Mutating a minibinder against a DUF1902 protein

The target is a DUF1902 domain-containing protein from Sphingomonadaceae, possibly just one domain of it.

Target sequence: MKIELAIHLAFDEEAAVWYVASSDIPGLFLEADSPQALIERLAVSAPEMIELNLAEILSRHEGTESDKHPAVSLRPVFDSPLELAHA

The site combines acidic strands, neighbouring loops and a helical surface with charged and hydrophobic patches. A 69-residue minibinder meets it mainly through its first and third helices.

Starting binder: NRERRSRARRKRMVRRIKSLVELLKEKGVIKNEEDADELFDELVDLVDTSDDHKTIDRAFHLLYRLGKQ

Computed backbone of the complex, before any changes:
Amino acid sequence: MKIELAIHLAFDEEAAVWYVASSDIPGLFLEADSPQALIERLAVSAPEMIELNLAEILSRHEGTESDKHPAVSLRPVFDSPLELAHA
Amino acid sequence: NRERRSRARRKRMVRRIKSLVELLKEKGVIKNEEDADELFDELVDLVDTSDDHKTIDRAFHLLYRLGKQ
Repeated sequence: MKIELAIHLAFDEEAAVWYVASSDIPGLFLEADSPQALIERLAVSAPEMIELNLAEILSRHEGTESDKHPAVSLRPVFDSPLELAHA
Repeated sequence: NRERRSRARRKRMVRRIKSLVELLKEKGVIKNEEDADELFDELVDLVDTSDDHKTIDRAFHLLYRLGKQ
């Protein structure tokens, strides 16, 4: 069974910080100065937070299949424009 | 001007702190209202005074883990 968890990332222009605006992972909160740093910390924190909330996550993503080995993937979505480097 | 720029972030963080404290109360980690109020105030102070995102994130996640044990 595959479960895809959406994580919406946004930029707060007034605070100058990237943050998790909404998340399929309960209790996940991150802030960072750049989208790169936010993604790096998401990759570190998400597995732990998924495990802590696995029962709740599975109940929201009901499937007919057993959850013996749920394959969990993240879909990070940038809801704010990225700053592009010189290209 | 600076206080206006931090208002939205502070509002977000206060909501998160409230939810976290309520979780800890529900799970019996915090046993009385006085301790809950003290933790709330300490977390608000942390958010208001720290520029270290990692420290804030780590503190919130560690407390959340206690509520999920």

Binder helix 1 faces target Asp12, Tyr19, Phe29 and Glu31, while helix 3 runs past target Arg41, Glu48, Leu52 and Asn53. All structures and outcomes here are computed, and none comes from measurement. Each step mutates the template, meaning the best binder so far, and is compared with it. Residues belong to the binder unless marked as the target's.

Step 1. Problem: If the Arg4Tyr, Arg12Val, Asp57Glu variant were made, would it lose grip on the target? Solution: Yes, its predicted grip loosens greatly. In the template, Arg12 forms salt bridges with target Asp12 and Glu31, and Asp57 pairs with target Arg41. The variant has no reliable pose to inspect. Glu57 keeps its charge whereas Val12 is neutral, making position 12 the likelier culprit.

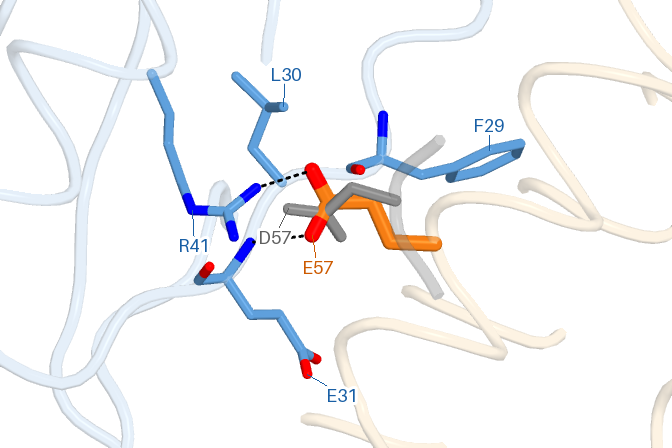
Asp57Glu near target Phe29, Leu30, Glu31 and Arg41, with the old side chain gray, the new one orange and target residues blue. Here and below, any dashes link polar atoms that lie close in one sampled model; only those that persist from model to model count as bonds in the text.

Step 2. Problem: Is the Arg12Met, Arg16Ile, Arg58Lys variant an improvement over the template? Solution: No, predicted binding is far worse. Met12 still lies against target Tyr19 but cannot form arginine's salt bridges. Ile16 keeps contact with target Phe29, and position 58 has no steady partner either way. This suggests that packing cannot replace charge at position 12.

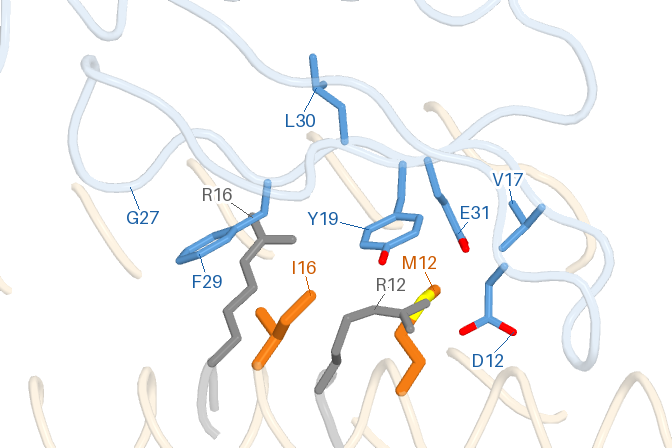
Arg12Met and Arg16Ile with target Asp12, Tyr19, Phe29 and Glu31.

Step 3. Problem: Would I regret ordering Glu3Ile, Arg4Lys, Arg16Phe and Asp57Glu together? Solution: No, predicted binding improves, and this variant becomes the template. Ile3 finds hydrophobic target Val17, and Lys4 makes a backbone-to-backbone hydrogen bond with target Ala15. Phe16 covers target Gly27 as well as Phe29, while the longer Glu57 reaches target Phe29 and stays paired with target Arg41. Arg2 gains a salt bridge to target Asp33 as His53 loses its hydrogen bond there. Loop anchoring and broader packing plausibly help, but no single mutation can be credited.

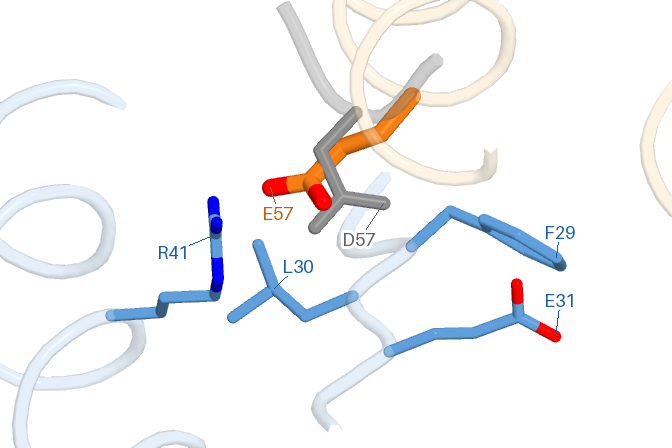
Asp57Glu with target Phe29, Leu30, Glu31 and Arg41.

Step 4. Problem: My colleague thinks the Ser6His, Arg65Tyr, Lys68Gln variant binds more poorly than the template. Is that so? Solution: Yes, the prediction agrees. Tyr65 trades a salt bridge with target Glu48 for contact with target Leu52, and Gln68 loses lysine's hydrogen bond to target Asn53. In the loop, His6 drops serine's hydrogen bond to target Asp12, and Lys4 releases target Ala15. Removing positive charge beside an acidic helix may contribute to the decline.

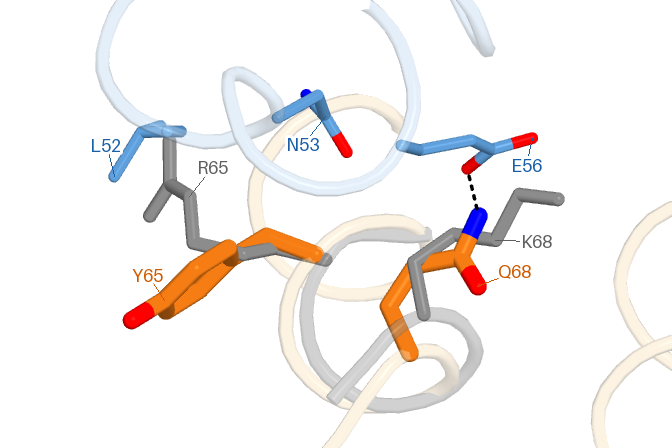
Lys68Gln and Arg65Tyr with target Leu52, Asn53 and Glu56, the old binder overlaid on the new pose.

Step 5. Problem: How would you characterise the effect of Lys4Phe, Glu57Lys and Tyr64Phe? Solution: Strongly unfavourable for predicted binding. Lys57 pairs with target Glu31 in place of target Arg41. Phe4 leaves target Ala15, and Phe64, lacking a hydroxyl, loses the hydrogen bond to target Asn53. The new salt bridge apparently cannot offset these losses.

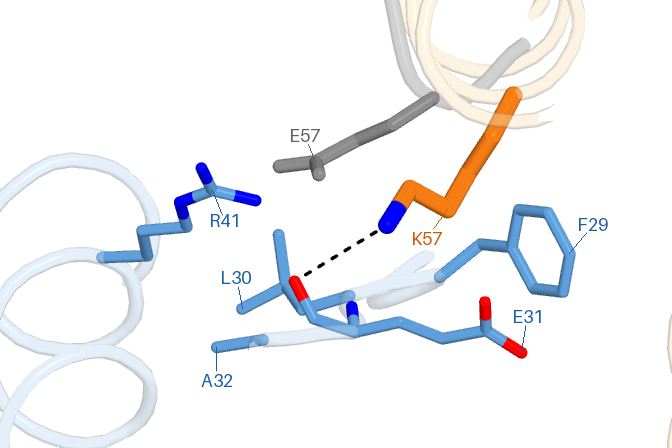
Glu57Lys with target Phe29, Glu31 and Arg41.

Step 6. Problem: In brief, what do Arg9Phe, Arg12Ile, Phe16Leu and Glu57Asp do to binding? Solution: Predicted binding is greatly reduced, with no dependable placement on the target. In the template, Arg9 and Arg12 both pair with target Glu31. Hydrophobic replacements would leave that acid without their countercharge, which probably matters more than the milder changes at positions 16 and 57.

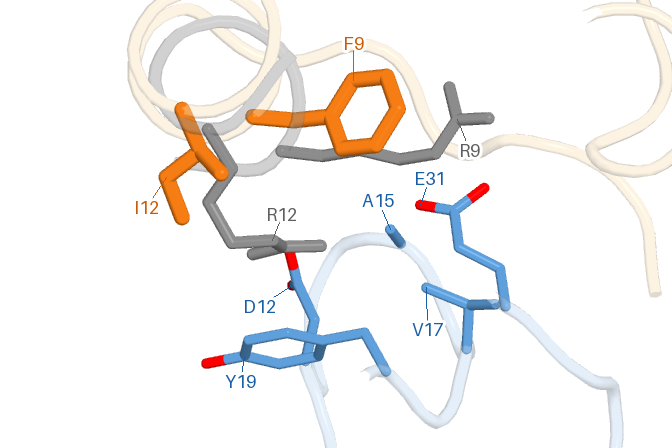
Arg12Ile and Arg9Phe, overlaid on the template's pose, with target Asp12, Ala15, Tyr19 and Glu31.

Step 7. Problem: Would the Arg2Met, Ser6Ala, Lys54Arg, Tyr64Pro variant lose grip on the target? Solution: No, its predicted grip is about the same, and the template is kept. The pose shifts. Met2 and Ala6 lose their predecessors' contacts, Arg54 sits near the like charge of target Arg41, and Pro64 meets target Leu52 instead of target Gly27, Met49 and Asn53. Proline also tends to disrupt helices, so the contacts do not explain this tolerance.

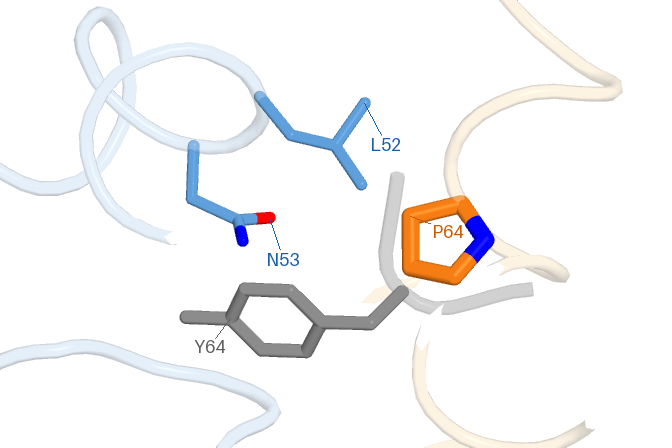
Tyr64Pro with target Leu52 and Asn53, the old binder overlaid on the new pose.

Step 8. Problem: Does the Phe16Gln, Arg65Tyr, Lys68Leu variant improve on the template? Solution: No, it is a large setback for predicted binding. Gln16 retains target Phe29 but loses target Gly27. Tyr65 and Leu68 both rest on target Leu52, giving up the polar links to target Glu48 and Asn53. Arg65Tyr also appears in step 4, so the steeper fall may reflect the polar side chain at 16 or the leucine at 68.

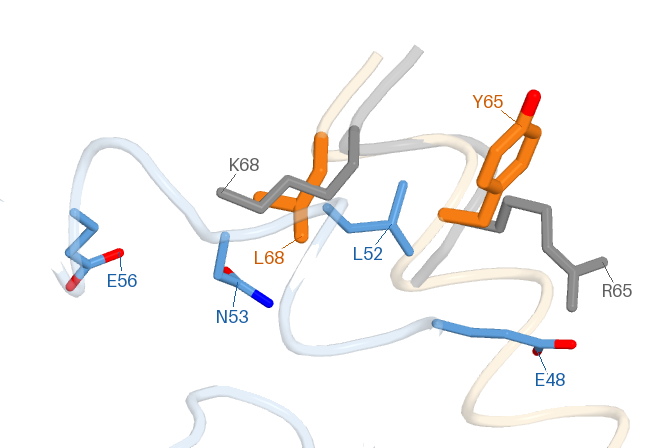
Lys68Leu and Arg65Tyr with target Glu48, Leu52, Asn53 and Glu56.

Step 9. Problem: Is the Ile3Thr, Glu57Leu, Arg65His variant one I would regret ordering? Solution: Probably, since computed binding is much worse and the pose is uncertain. Leu57 cannot form a salt bridge with target Arg41, and the shorter, mostly neutral His65 is a poor substitute opposite target Glu48. Thr3 also offers target Val17 less hydrophobic surface. Any of these could contribute.

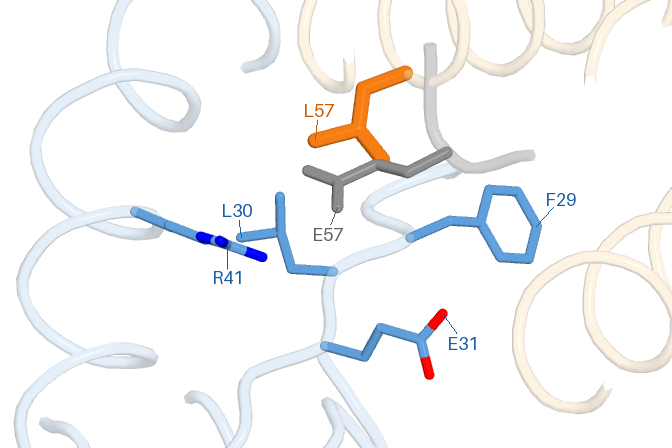
Glu57Leu with target Phe29, Leu30, Glu31 and Arg41.

Step 10. Problem: My colleague expects Arg2Gln, Lys4His, Met13His and Phe16Leu to weaken binding. Do you agree? Solution: No, predicted binding is comparable, and the template stays. His4 preserves the bond to target Ala15, which uses only backbone atoms. Leu16 keeps hydrophobic contact with target Phe29, although His13 leaves it. Gln2 loses the salt bridge to target Asp33, but His53 regains a hydrogen bond there, perhaps compensating.

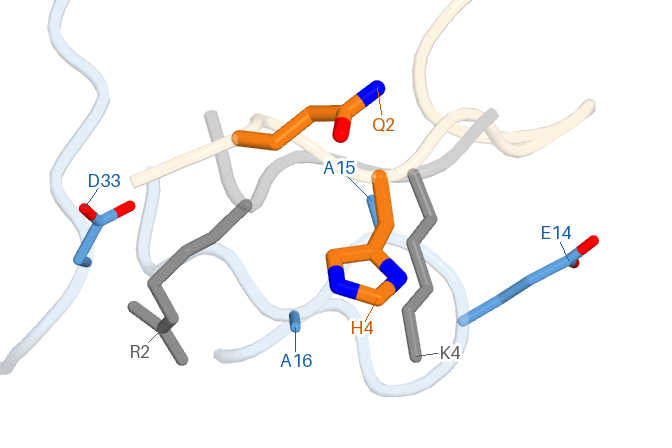
Lys4His and Arg2Gln with target Glu14, Ala15, Ala16 and Asp33.

Step 11. Problem: What is the effect of Arg2Val, Arg12Glu, Lys54Met and Arg65Gln on binding? Solution: It is predicted to be very unfavourable, and no trustworthy complex emerges. Glu12 would face target Asp12 and Glu31, likely turning attraction into repulsion. Val2 and Gln65 also remove the charges that pair with target Asp33 and Glu48.

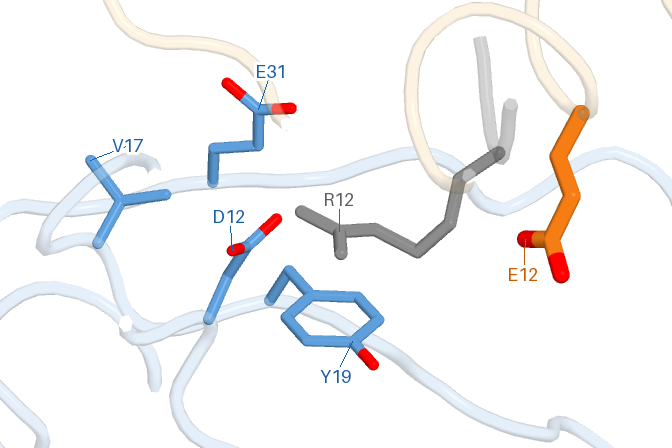
Arg12Glu with target Asp12, Val17, Tyr19 and Glu31.

Step 12. Problem: How would you summarise the consequence of Arg12Trp, Phe60Leu and Lys68Thr? Solution: Sharply reduced predicted binding, with the pose unresolved. Trp12 brings bulk but no charge to target Asp12 and Glu31. Leu60 removes an aromatic ring from beside target Phe29, and Thr68 may be too short to reach target Asn53. Their effects cannot be separated.

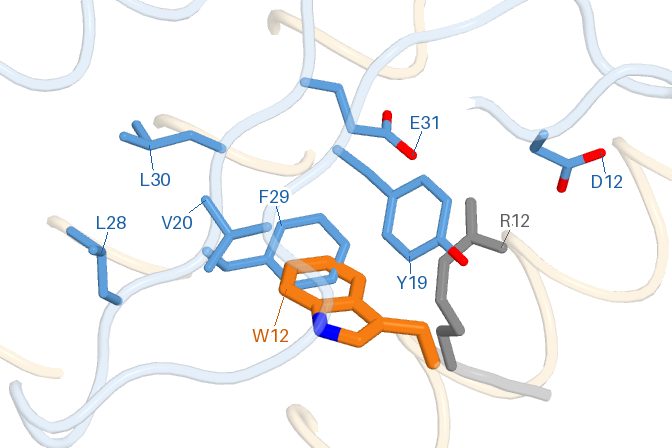
Arg12Trp, overlaid on the template's pose, with target Asp12, Tyr19, Phe29 and Glu31.

Step 13. Problem: If Arg9Met, Phe60Lys and Tyr64Glu were introduced, would the binder lose grip? Solution: Yes, its modelled grip loosens severely, and it cannot be placed with confidence. Met9 cannot keep the salt bridge to target Glu31. Lys60 and Glu64 would put charges where aromatic rings cover target Phe29 and Met49, and burying unpaired charge is usually costly. Keeping Arg12 is evidently not enough.

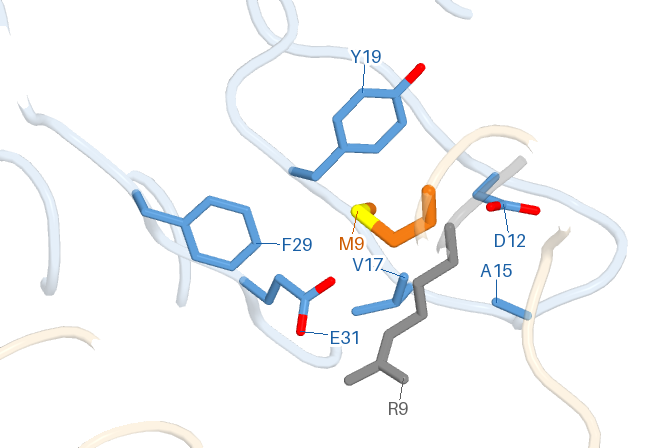
Arg9Met, overlaid on the template's pose, with target Ala15, Tyr19 and Glu31.

Step 14. Problem: Is the Ala8Asn, Arg12Tyr, Glu57Tyr, Arg65Tyr variant an advance on the template? Solution: No, it is predicted to bind far more weakly, with no clear docking arrangement. Ala8 only grazes target Asp12, but the other replaced residues form salt bridges with target Asp12, Glu31, Arg41 and Glu48. Tyrosine can hydrogen-bond, yet it probably cannot stand in for those charge pairs.

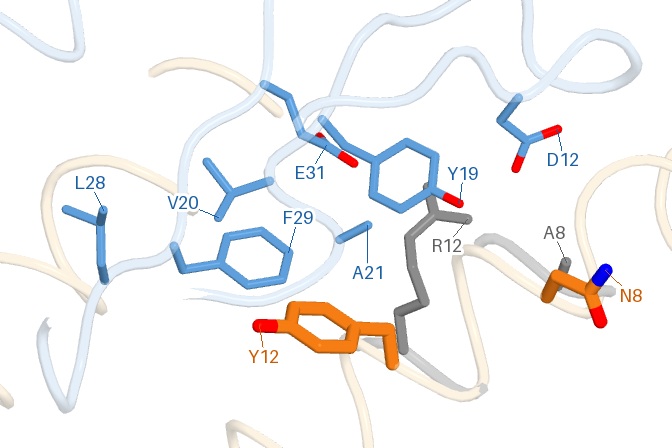
Arg12Tyr and Ala8Asn, overlaid on the template's pose, with target Asp12, Tyr19, Phe29 and Glu31.

Step 15. Problem: Would I regret ordering Ser6Thr, Lys11Arg and His53Ser together? Solution: No, computed binding improves, and all three mutations enter the template. Thr6 stays against target Glu14 and Ala15 but lacks serine's hydrogen bond to target Asp12. As before, position 11 has no steady partner and position 53 only brushes target Glu31 and Arg41. Arg2 loses its salt bridge to target Asp33. These contacts do not account for the gain.

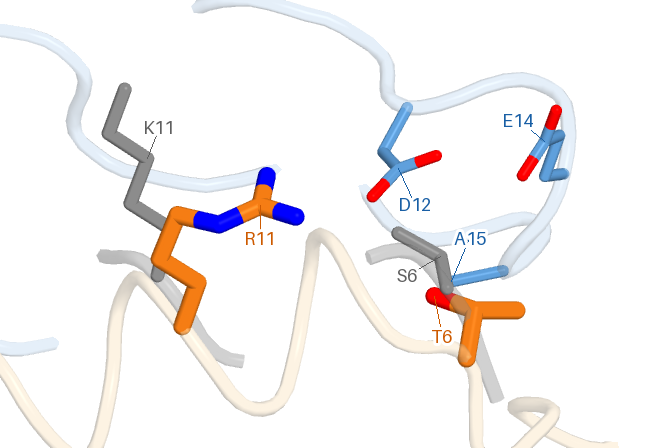
Ser6Thr and Lys11Arg with target Asp12, Glu14 and Ala15.

Step 16. Problem: Is it true, as my colleague thinks, that the Ala8Ile, Arg9His, Arg12Glu, His61Asn variant binds more poorly? Solution: Yes, by a wide predicted margin, and no convincing pose remains. Both arginines serving target Glu31 are gone, and Glu12 probably repels that acidic patch. Asn61 may also disturb the hydrogen bond that His61 makes with target Glu48.

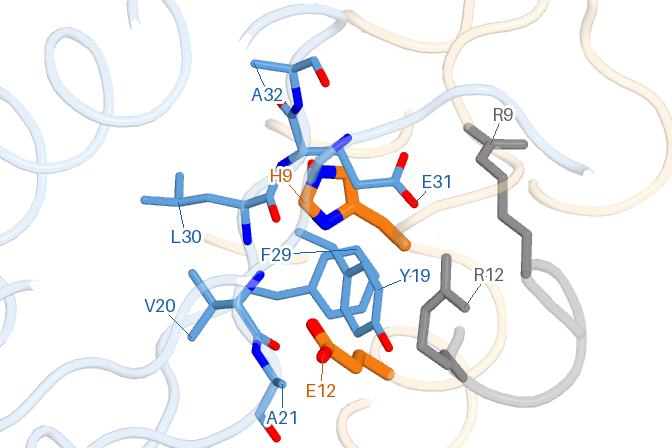
Arg12Glu and Arg9His, overlaid on the template's pose, with target Tyr19, Phe29 and Glu31.

Step 17. Problem: How would you describe the effect of Thr6Lys, Lys54Tyr and Glu57Trp? Solution: Predicted binding suffers badly. Trp57 still touches target Phe29 and Leu30 but loses the salt bridge to target Arg41 and the hydrogen bond to the backbone of target Glu31. Tyr54 lies against target Leu30 and Arg41. The pose shifts, and loop positions 3, 4 and 6 disengage. Aromatic bulk seems a poor exchange for glutamate's polar contacts.

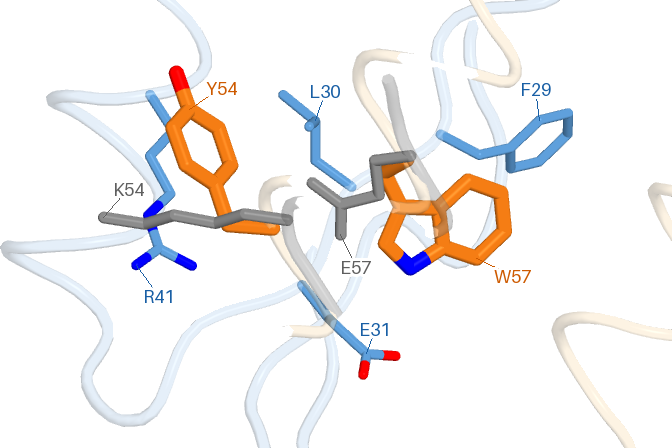
Glu57Trp and Lys54Tyr with target Phe29, Leu30, Glu31 and Arg41.

Step 18. Problem: In short, what follows from Arg2Trp, Ala8Tyr, Tyr64Asn and Arg65Gln? Solution: Much weaker predicted binding, without a credible bound structure. Gln65 cannot form the salt bridge to target Glu48, and Asn64 offers target Gly27 and Met49 less surface. Positions 2 and 8 hardly meet the target in the template, though large rings there might crowd it.

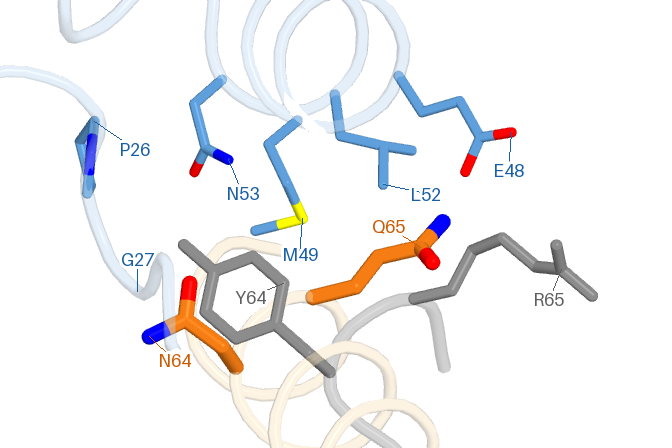
Tyr64Asn and Arg65Gln with target Gly27, Glu48, Met49, Leu52 and Asn53.

The best design overall comes from step 15 and is predicted to bind better than the start, with a confidently modelled interface. It carries Glu3Ile, Arg4Lys, Arg16Phe and Asp57Glu from step 3, plus Ser6Thr, Lys11Arg and His53Ser.

Final binder: NRIKRTRARRRRMVRFIKSLVELLKEKGVIKNEEDADELFDELVDLVDTSDDSKTIERAFHLLYRLGKQ

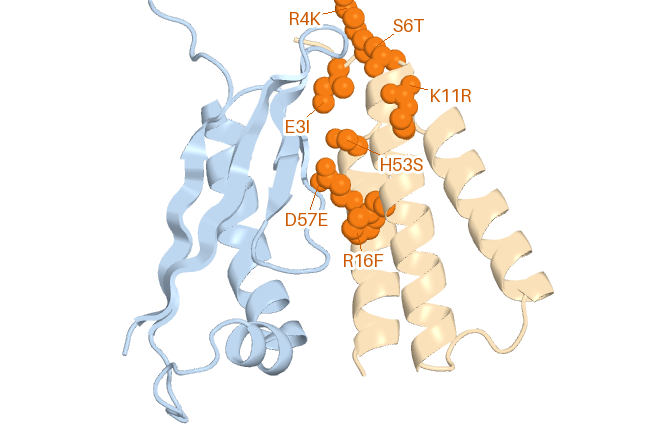
The final complex, with the target pale blue, the binder pale orange and side chains that differ from the start as orange spheres.

Because every step combines mutations, what this target wants at each position is an inference. The predictions chiefly favour matched charges: Arg9 and Arg12 at the acidic patch of target Asp12 and Glu31, an acid at 57 facing target Arg41, and Arg65 facing target Glu48. They also favour hydrophobic side chains at 16 and 60 around target Phe29. The best design adds Ile3 against target Val17, a backbone bond from position 4 to target Ala15, and hydrogen bonds from His61 to target Glu48 and from Tyr64 and Lys68 to target Asn53.

Positions 2, 4, 6, 13, 54 and even 64 tolerate change in some combinations. The predictions argue against neutralising or reversing the main charges, exchanging their salt bridges for hydrophobic bulk, or placing polar side chains at 16 and 60.